# Shaping a minibinder against an ACT domain-containing protein

The target is an ACT domain-containing protein from the PVC group of bacteria, and the sequence used here may be a single domain of it. Its site is a largely hydrophobic sheet face with an exposed edge strand, bordered by charged residues.

Target sequence: MGSTLFFLYEDRPGVIGAIGRLLADAHINIEDMRNPHDRETNRSLAILKVNQQVSTEVMERIRTEITARAAFYIKF

The binder has 70 residues. It pairs a strand with the target's edge and lays two helices across the face.

Starting design: DIESFEIFSDDDDSPKSDIIETFRILKREAEEDDSEEMTTIAKAFAEAAKQFIAKIGFDAEELIAALEDD

Here is the predicted structure of the unmutated complex.
């Protein structure tokens, strides 16, 4: 039904705000968001559930903007 | 059913370590949060990663074992 986005990034302030802004610019509504932190690596994972398709271009724009180590997109 | 799984990575070597680290974080959050939603997300990620590995013929026995260990 929906899609889930994952962004793995070096933990720092401002990342969730940037993701939200970029998704809003693309007119994508966020249904749910979780942001667990890994203290061993000091990296965080942003997990966002959306009910719209997200283009490869938008995914890459976000990944690049937040300097994410990796991003994943699962479509159901 | 999972329609697609797309990976976006700067590197290099392969997405193996990024997949393992992401799954580890998801699994930990599902356990700590005692959340059916997080458990569902972790399982979907593991299934998507397994299908990706099978499609590209990637030698990832360690990754598969890590994903199946839950």
């Amino acid at each position: 039904m929906g899609s889930t986005l994952f962004f793995l990034y070096e933990d720092r302030p401002g990342v969730i705000g940037a993701i939200g802004r970029l998704l809003a610019d693309a007119h994508i509504n966020i249904e749910d968001m979780r942001n667990p932190h890994d203290r061993e690596t000091n990296r965080s994972l942003a997990i966002l559930k959306v009910n719209q398709q997200v283009s490869t271009e938008v995914m890459e724009r976000i990944r690049t903007e937040i300097t994410a180590r990796a991003a994943f997109y699962i479509k159901f | 059913d999972i329609e697609s799984f797309e990976i976006f990575s700067d590197d290099d070597d392969s997405p193996k370590s990024d997949i393992i680290e992401t799954f580890r974080i998801l699994k930990r959050e599902a356990e700590e949060d005692d959340s059916e939603e997080m458990t569902t997300i972790a399982k979907a990620f593991a299934e998507a990663a397994k299908q990706f590995i099978a499609k590209i013929g990637f030698d990832a026995e360690e990754l598969i074992a890590a994903l199946e260990d839950d």

All the structures and binding outcomes that follow are computed predictions, not measurements. Each design is made from the best design so far and compared with it.

## The strand, its leading loop and the first helix

Does S4G make the association with the target less stable? No, predicted stability is about the same. Binder Ser4 hydrogen-bonds to target Lys75 backbone to backbone, and glycine does likewise, which suggests that the serine side chain adds little. We keep the starting design.

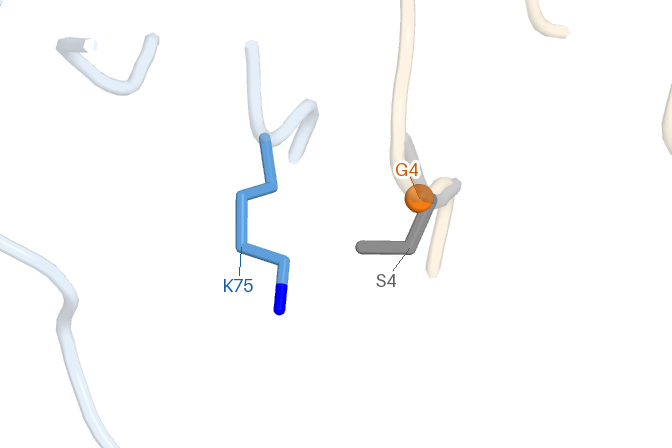
S4G beside target Lys75, with the old side chain in gray, the new residue in orange and the target's residues in blue. Each close-up shows one of several predicted models, with close polar atoms joined by dashes; the text counts only contacts that most of the models share.

Does T22L with R28K enhance binding? No, it reduces predicted binding, and both are dropped. Binder Leu22 keeps threonine's contacts with target Leu45 and Phe72 and adds Phe6, but Lys28 loses arginine's salt bridge to target Asp38. The binder's second helix also loses some packing. Crowding by leucine or the missing charge pair could be responsible.

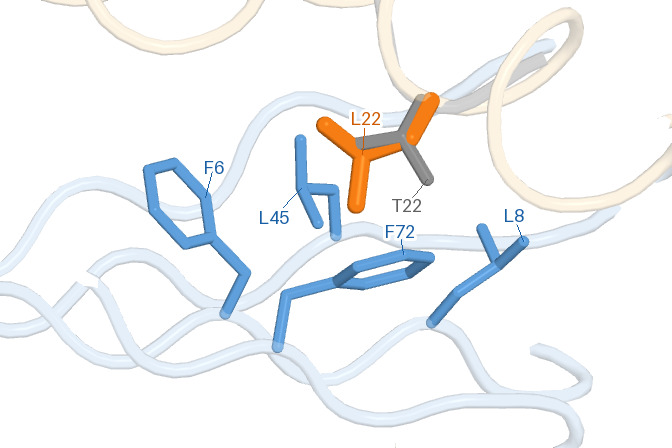
T22L among target Phe6, Leu8, Leu45 and Phe72.

Should D1S be considered a gain-of-binding substitution? Yes, it is predicted to gain binding, and we carry it forward. The binder's first residue sheds a negative charge, yet it only grazes target Phe76 before and after. The contacts do not explain the improvement.

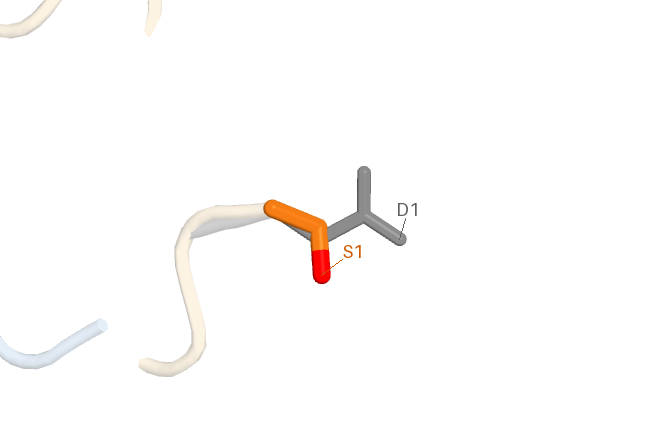
D1S at the binder's amino terminus, with no target residue near enough to draw.

## The sheet face

How should A44P rank against the best design so far? Level with it in predicted binding, so alanine stays. Both residues rest against target Phe76 from the binder's second helix. Proline usually disturbs helices, and binder Glu37 does lose a salt bridge to target Lys49, but it also escapes the like charge of target Asp32, which may compensate.

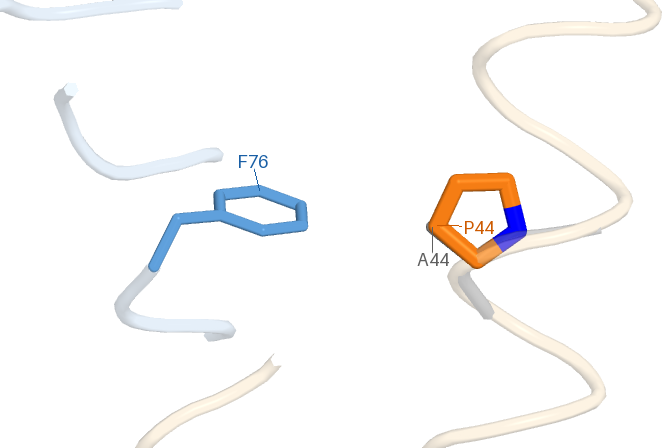
A44P next to target Phe76.

What does L26M do to the interaction? It loosens it in the prediction, and we keep leucine. From the first helix, binder Leu26 nestles against target Phe6, Leu45 and Ile47, whereas methionine misses Ile47. A compact, branched side chain seems to fill this hydrophobic patch better than a slender, flexible one.

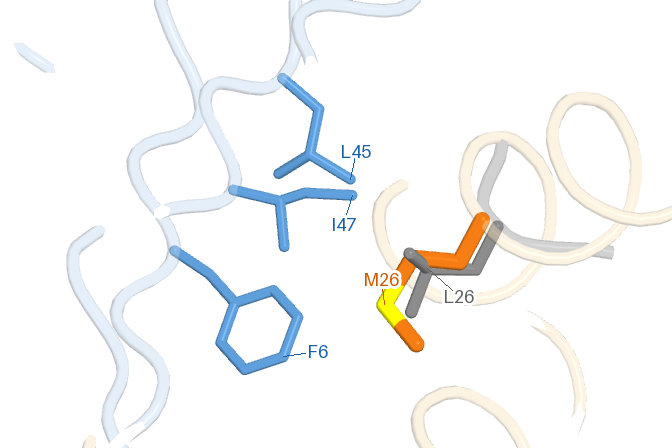
L26M against target Phe6, Leu45 and Ile47.

Does F5Y make the association less stable? Yes, the modelled association becomes less stable, so phenylalanine stays. Phe5 in the binder's strand touches target Phe72 and Ile74, while tyrosine keeps only Ile74, and binder Met38 comes away from target Ile47. The added hydroxyl probably sits poorly in these nonpolar surroundings and shifts the ring.

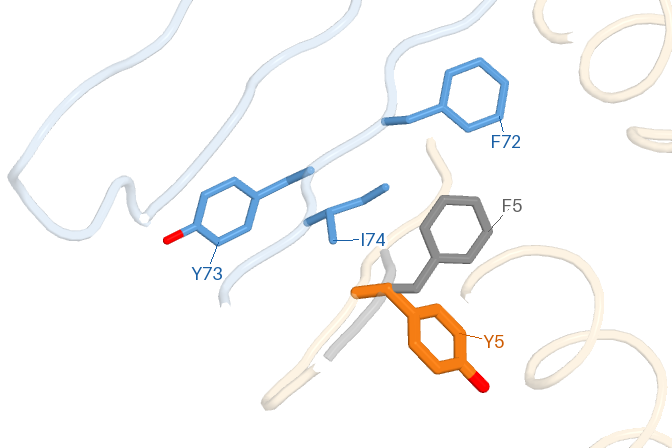
F5Y alongside target Phe72, Tyr73 and Ile74.

Does I2V with K16V enhance binding? No, predicted binding is essentially unaltered, and neither is kept. In the binder's leading loop, the smaller Val2 still reaches target Ile74 and Phe76. Position 16, in its first helix, has no lasting contact with the target as lysine or valine, so little seems to be at stake.

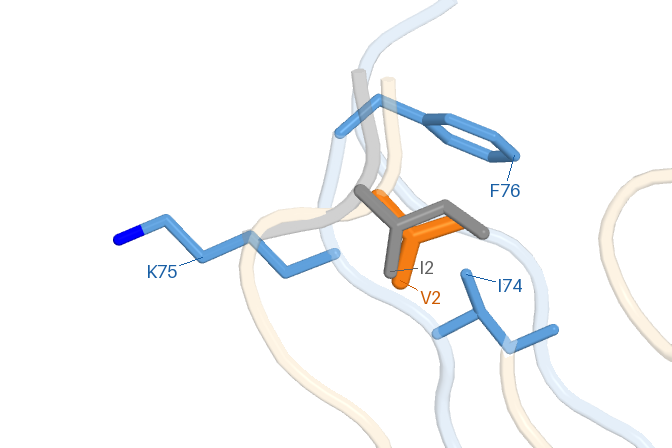
I2V near target Ile74, Lys75 and Phe76.

Should I7Y with A44D count as a gain of binding? Yes, predicted binding improves, and both join D1S in the best design so far. Tyr7 in the binder's strand meets target Phe72, as isoleucine does, and Asp44 retains alanine's contact with target Phe76. An aromatic ring may suit Phe72 better, but the partners are unchanged and neither substitution is tested alone, so we cannot assign the credit.

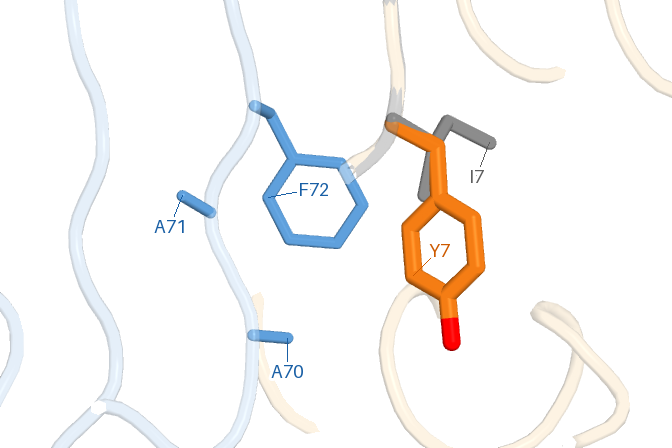
I7Y beside target Ala70, Ala71 and Phe72.

Where does L26F with R28M rank against the best design so far? Far below it in predicted binding, and both are discarded. Binder Phe26 still touches target Phe6, Leu45 and Ile47, though its ring may be too bulky there. Binder Met28 lies against target Asp38 but, being uncharged, cannot replace the salt bridge. Either or both could account for the large loss.

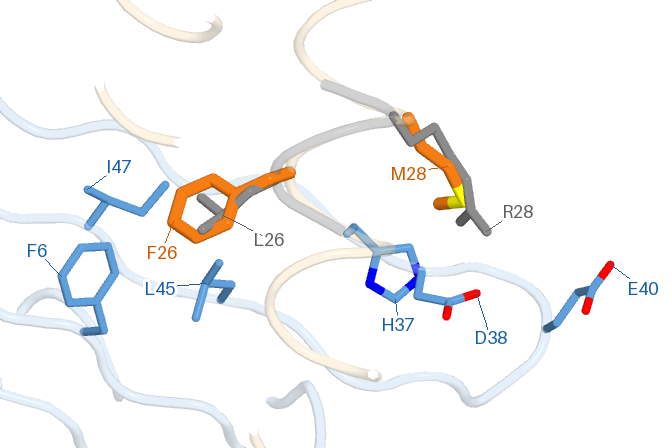
L26F and R28M with target residues including Phe6, Asp38, Leu45 and Ile47.

What does I41L do to the interaction? Nothing notable: the modelled interaction holds, and isoleucine stays. In the second helix, binder Ile41 contacts target Phe6, Ile47 and Lys49, while leucine contacts Thr4 and Phe6. Binder Met38 and Ala48 lose packing too, so this helix apparently tolerates some rearrangement.

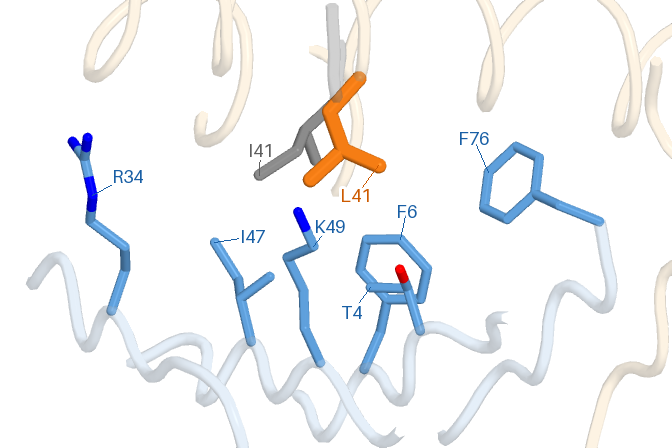
I41L among target Thr4, Phe6, Arg34, Ile47, Lys49 and Phe76.

## The edge strand and the start of the first helix

Does D18A make the association less stable? No, computed stability is about the same, and we retain aspartate. Binder Asp18 forms a salt bridge with target Arg69 and leans on Ala70, whereas alanine merely brushes Ala70 and Phe72. This bridge may be worth little, as is common where water competes for the charges.

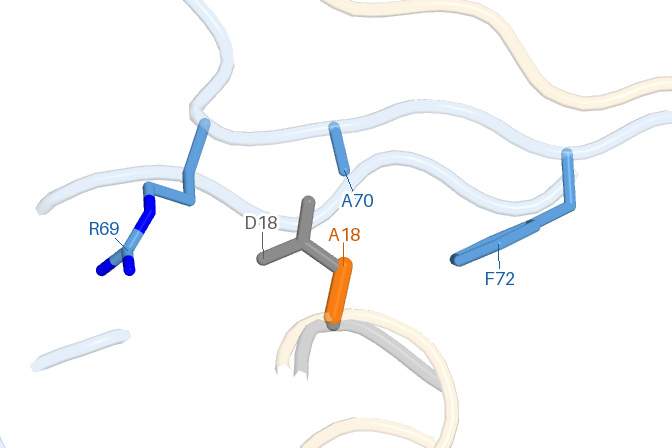
D18A near target Arg69, Ala70 and Phe72.

Does S4E with D18P enhance binding? No, it sharply reduces predicted binding, and the pair is dropped. The binder cannot be placed reliably, so we cannot tell what becomes of its contacts with target Lys75, Arg69 and Ala70. Proline lacks a backbone amide hydrogen and might distort the first helix, but this design alone cannot separate the two substitutions.

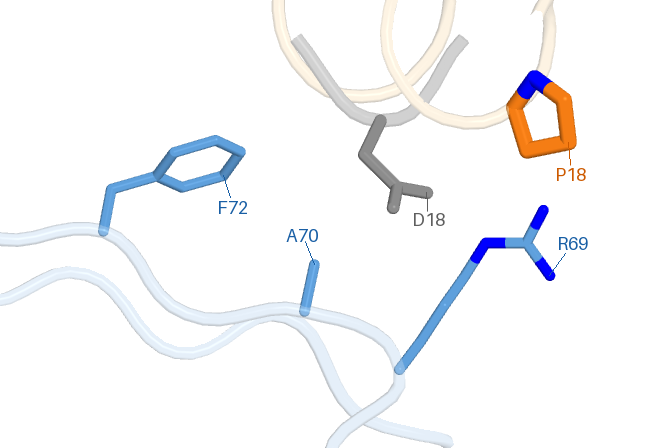
D18P, with the variant overlaid on the earlier design's pose, near target Arg69, Ala70 and Phe72.

Should S4E with I41L be considered a gain of binding? No, the predicted effect is neutral, and neither is adopted. Binder Glu4 keeps the backbone bond to target Lys75 and adds packing against it, while Leu41 again trades target Ile47 and Lys49 for Thr4. Since glutamate is tolerated here, proline becomes the likelier cause of the previous loss.

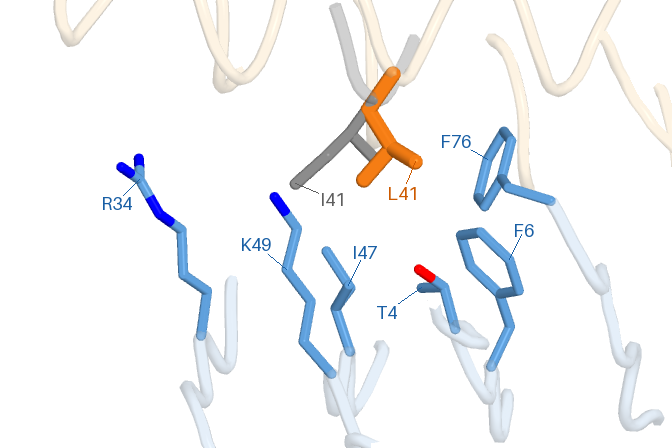
I41L in the design that also carries S4E, with target Thr4, Phe6, Arg34, Ile47, Lys49 and Phe76.

How should E6Q with D18A rank against the best design so far? Level with it in the prediction, so nothing is carried forward. Like glutamate, Gln6 in the binder's strand lies against target Tyr73 and bonds to its backbone, and neither contact requires a charge. Binder Ala18 again gives up the bridge to target Arg69 without evident cost.

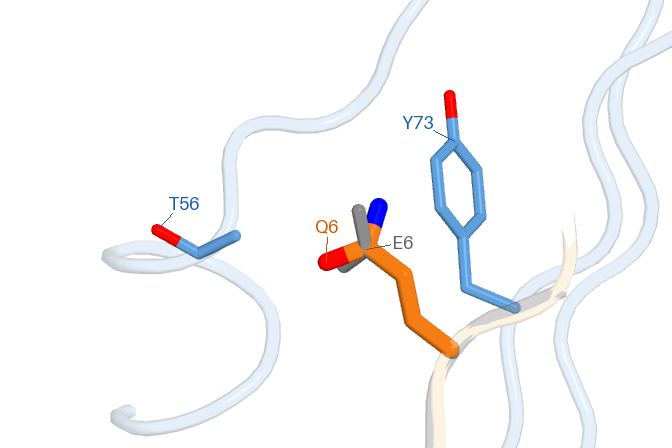
E6Q with target Thr56 and Tyr73.

What does I19S do to the interaction? It is predicted to loosen it greatly, and isoleucine stays. Binder Ile19 presses on target Phe72 from the first helix, whereas small, polar serine finds no consistent partner on the target. Isoleucine probably acts as a hydrophobic anchor, and it may also help hold the helix in position.

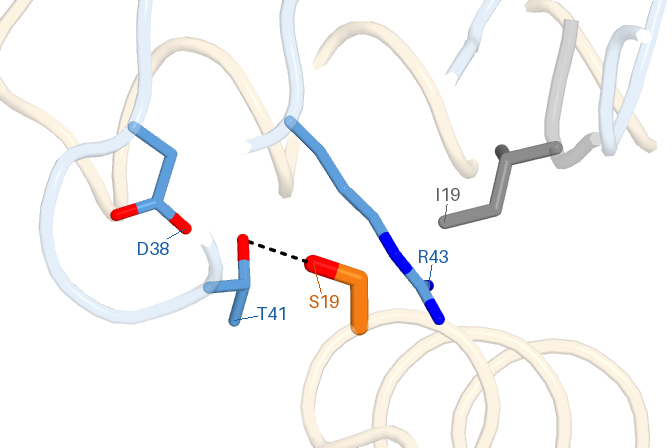
I19S, with the old binder overlaid on the new pose, near target Asp38, Thr41 and Arg43.

Does S4E with E21T make the association less stable? No, predicted stability is about the same, and neither is kept. Binder Glu4 again adds packing on target Lys75. In the first helix, Thr21 keeps glutamate's contact with target Leu8 but loses its salt bridges to Arg43 and Arg69. Relief from repulsion by target Asp38, and a new bridge from binder Arg28 to target Glu40, may offset that loss.

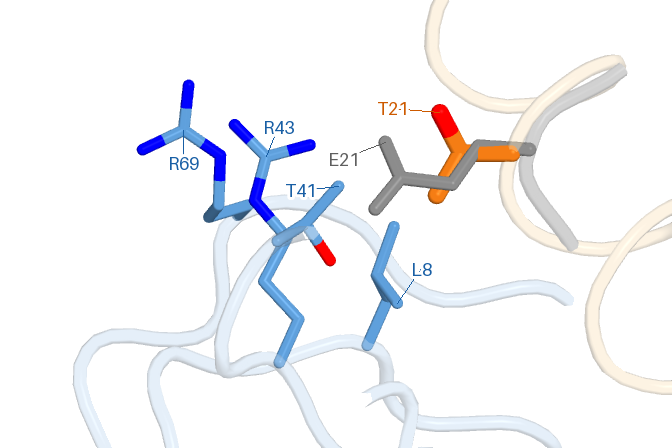
E21T among target Leu8, Thr41, Arg43 and Arg69.

## The whole interface

The best design overall carries D1S, I7Y and A44D. It is predicted to bind better than the starting design, and its interface is modelled with confidence.

Final design: SIESFEYFSDDDDSPKSDIIETFRILKREAEEDDSEEMTTIAKDFAEAAKQFIAKIGFDAEELIAALEDD

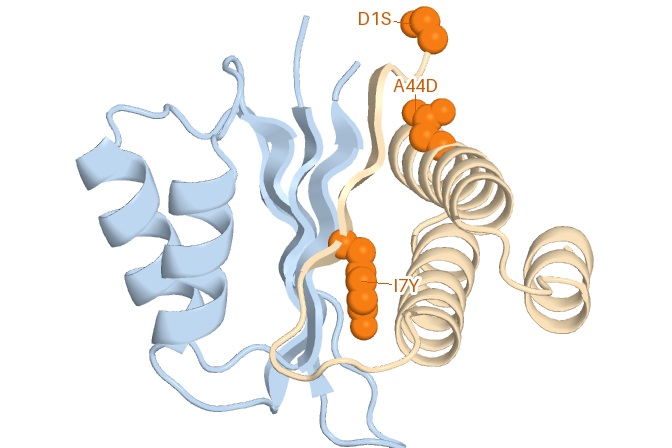
The final complex, with the target in pale blue, the binder in pale orange and side chains that differ from the start as orange spheres.

So what does this target want from a binder? The predictions favor a strand whose backbone pairs with target Ala71, Tyr73 and Lys75, supported by closely fitting hydrophobic side chains on the sheet face. The clearest preferences in the binder are phenylalanine at 5 and isoleucine at 19, both on target Phe72, and leucine at 26 on target Phe6, Leu45 and Ile47. Binder Phe8, Ile25 and Phe45 also pack broadly, though no design tests them.

The predictions also favor binder Ser1, and Tyr7 together with Asp44. Arginine at 28, facing target Asp38, looks worth keeping, although it is only ever replaced alongside another substitution. Binder positions 2, 4, 6, 21 and 41 accept the alternatives tried, and position 18 accepts alanine.

The predictions argue against a small polar residue at binder position 19, a ring hydroxyl at 5 and methionine at 26. With less certainty, because the substitutions come in pairs, they also argue against proline at 18 and extra bulk at 22 or 26.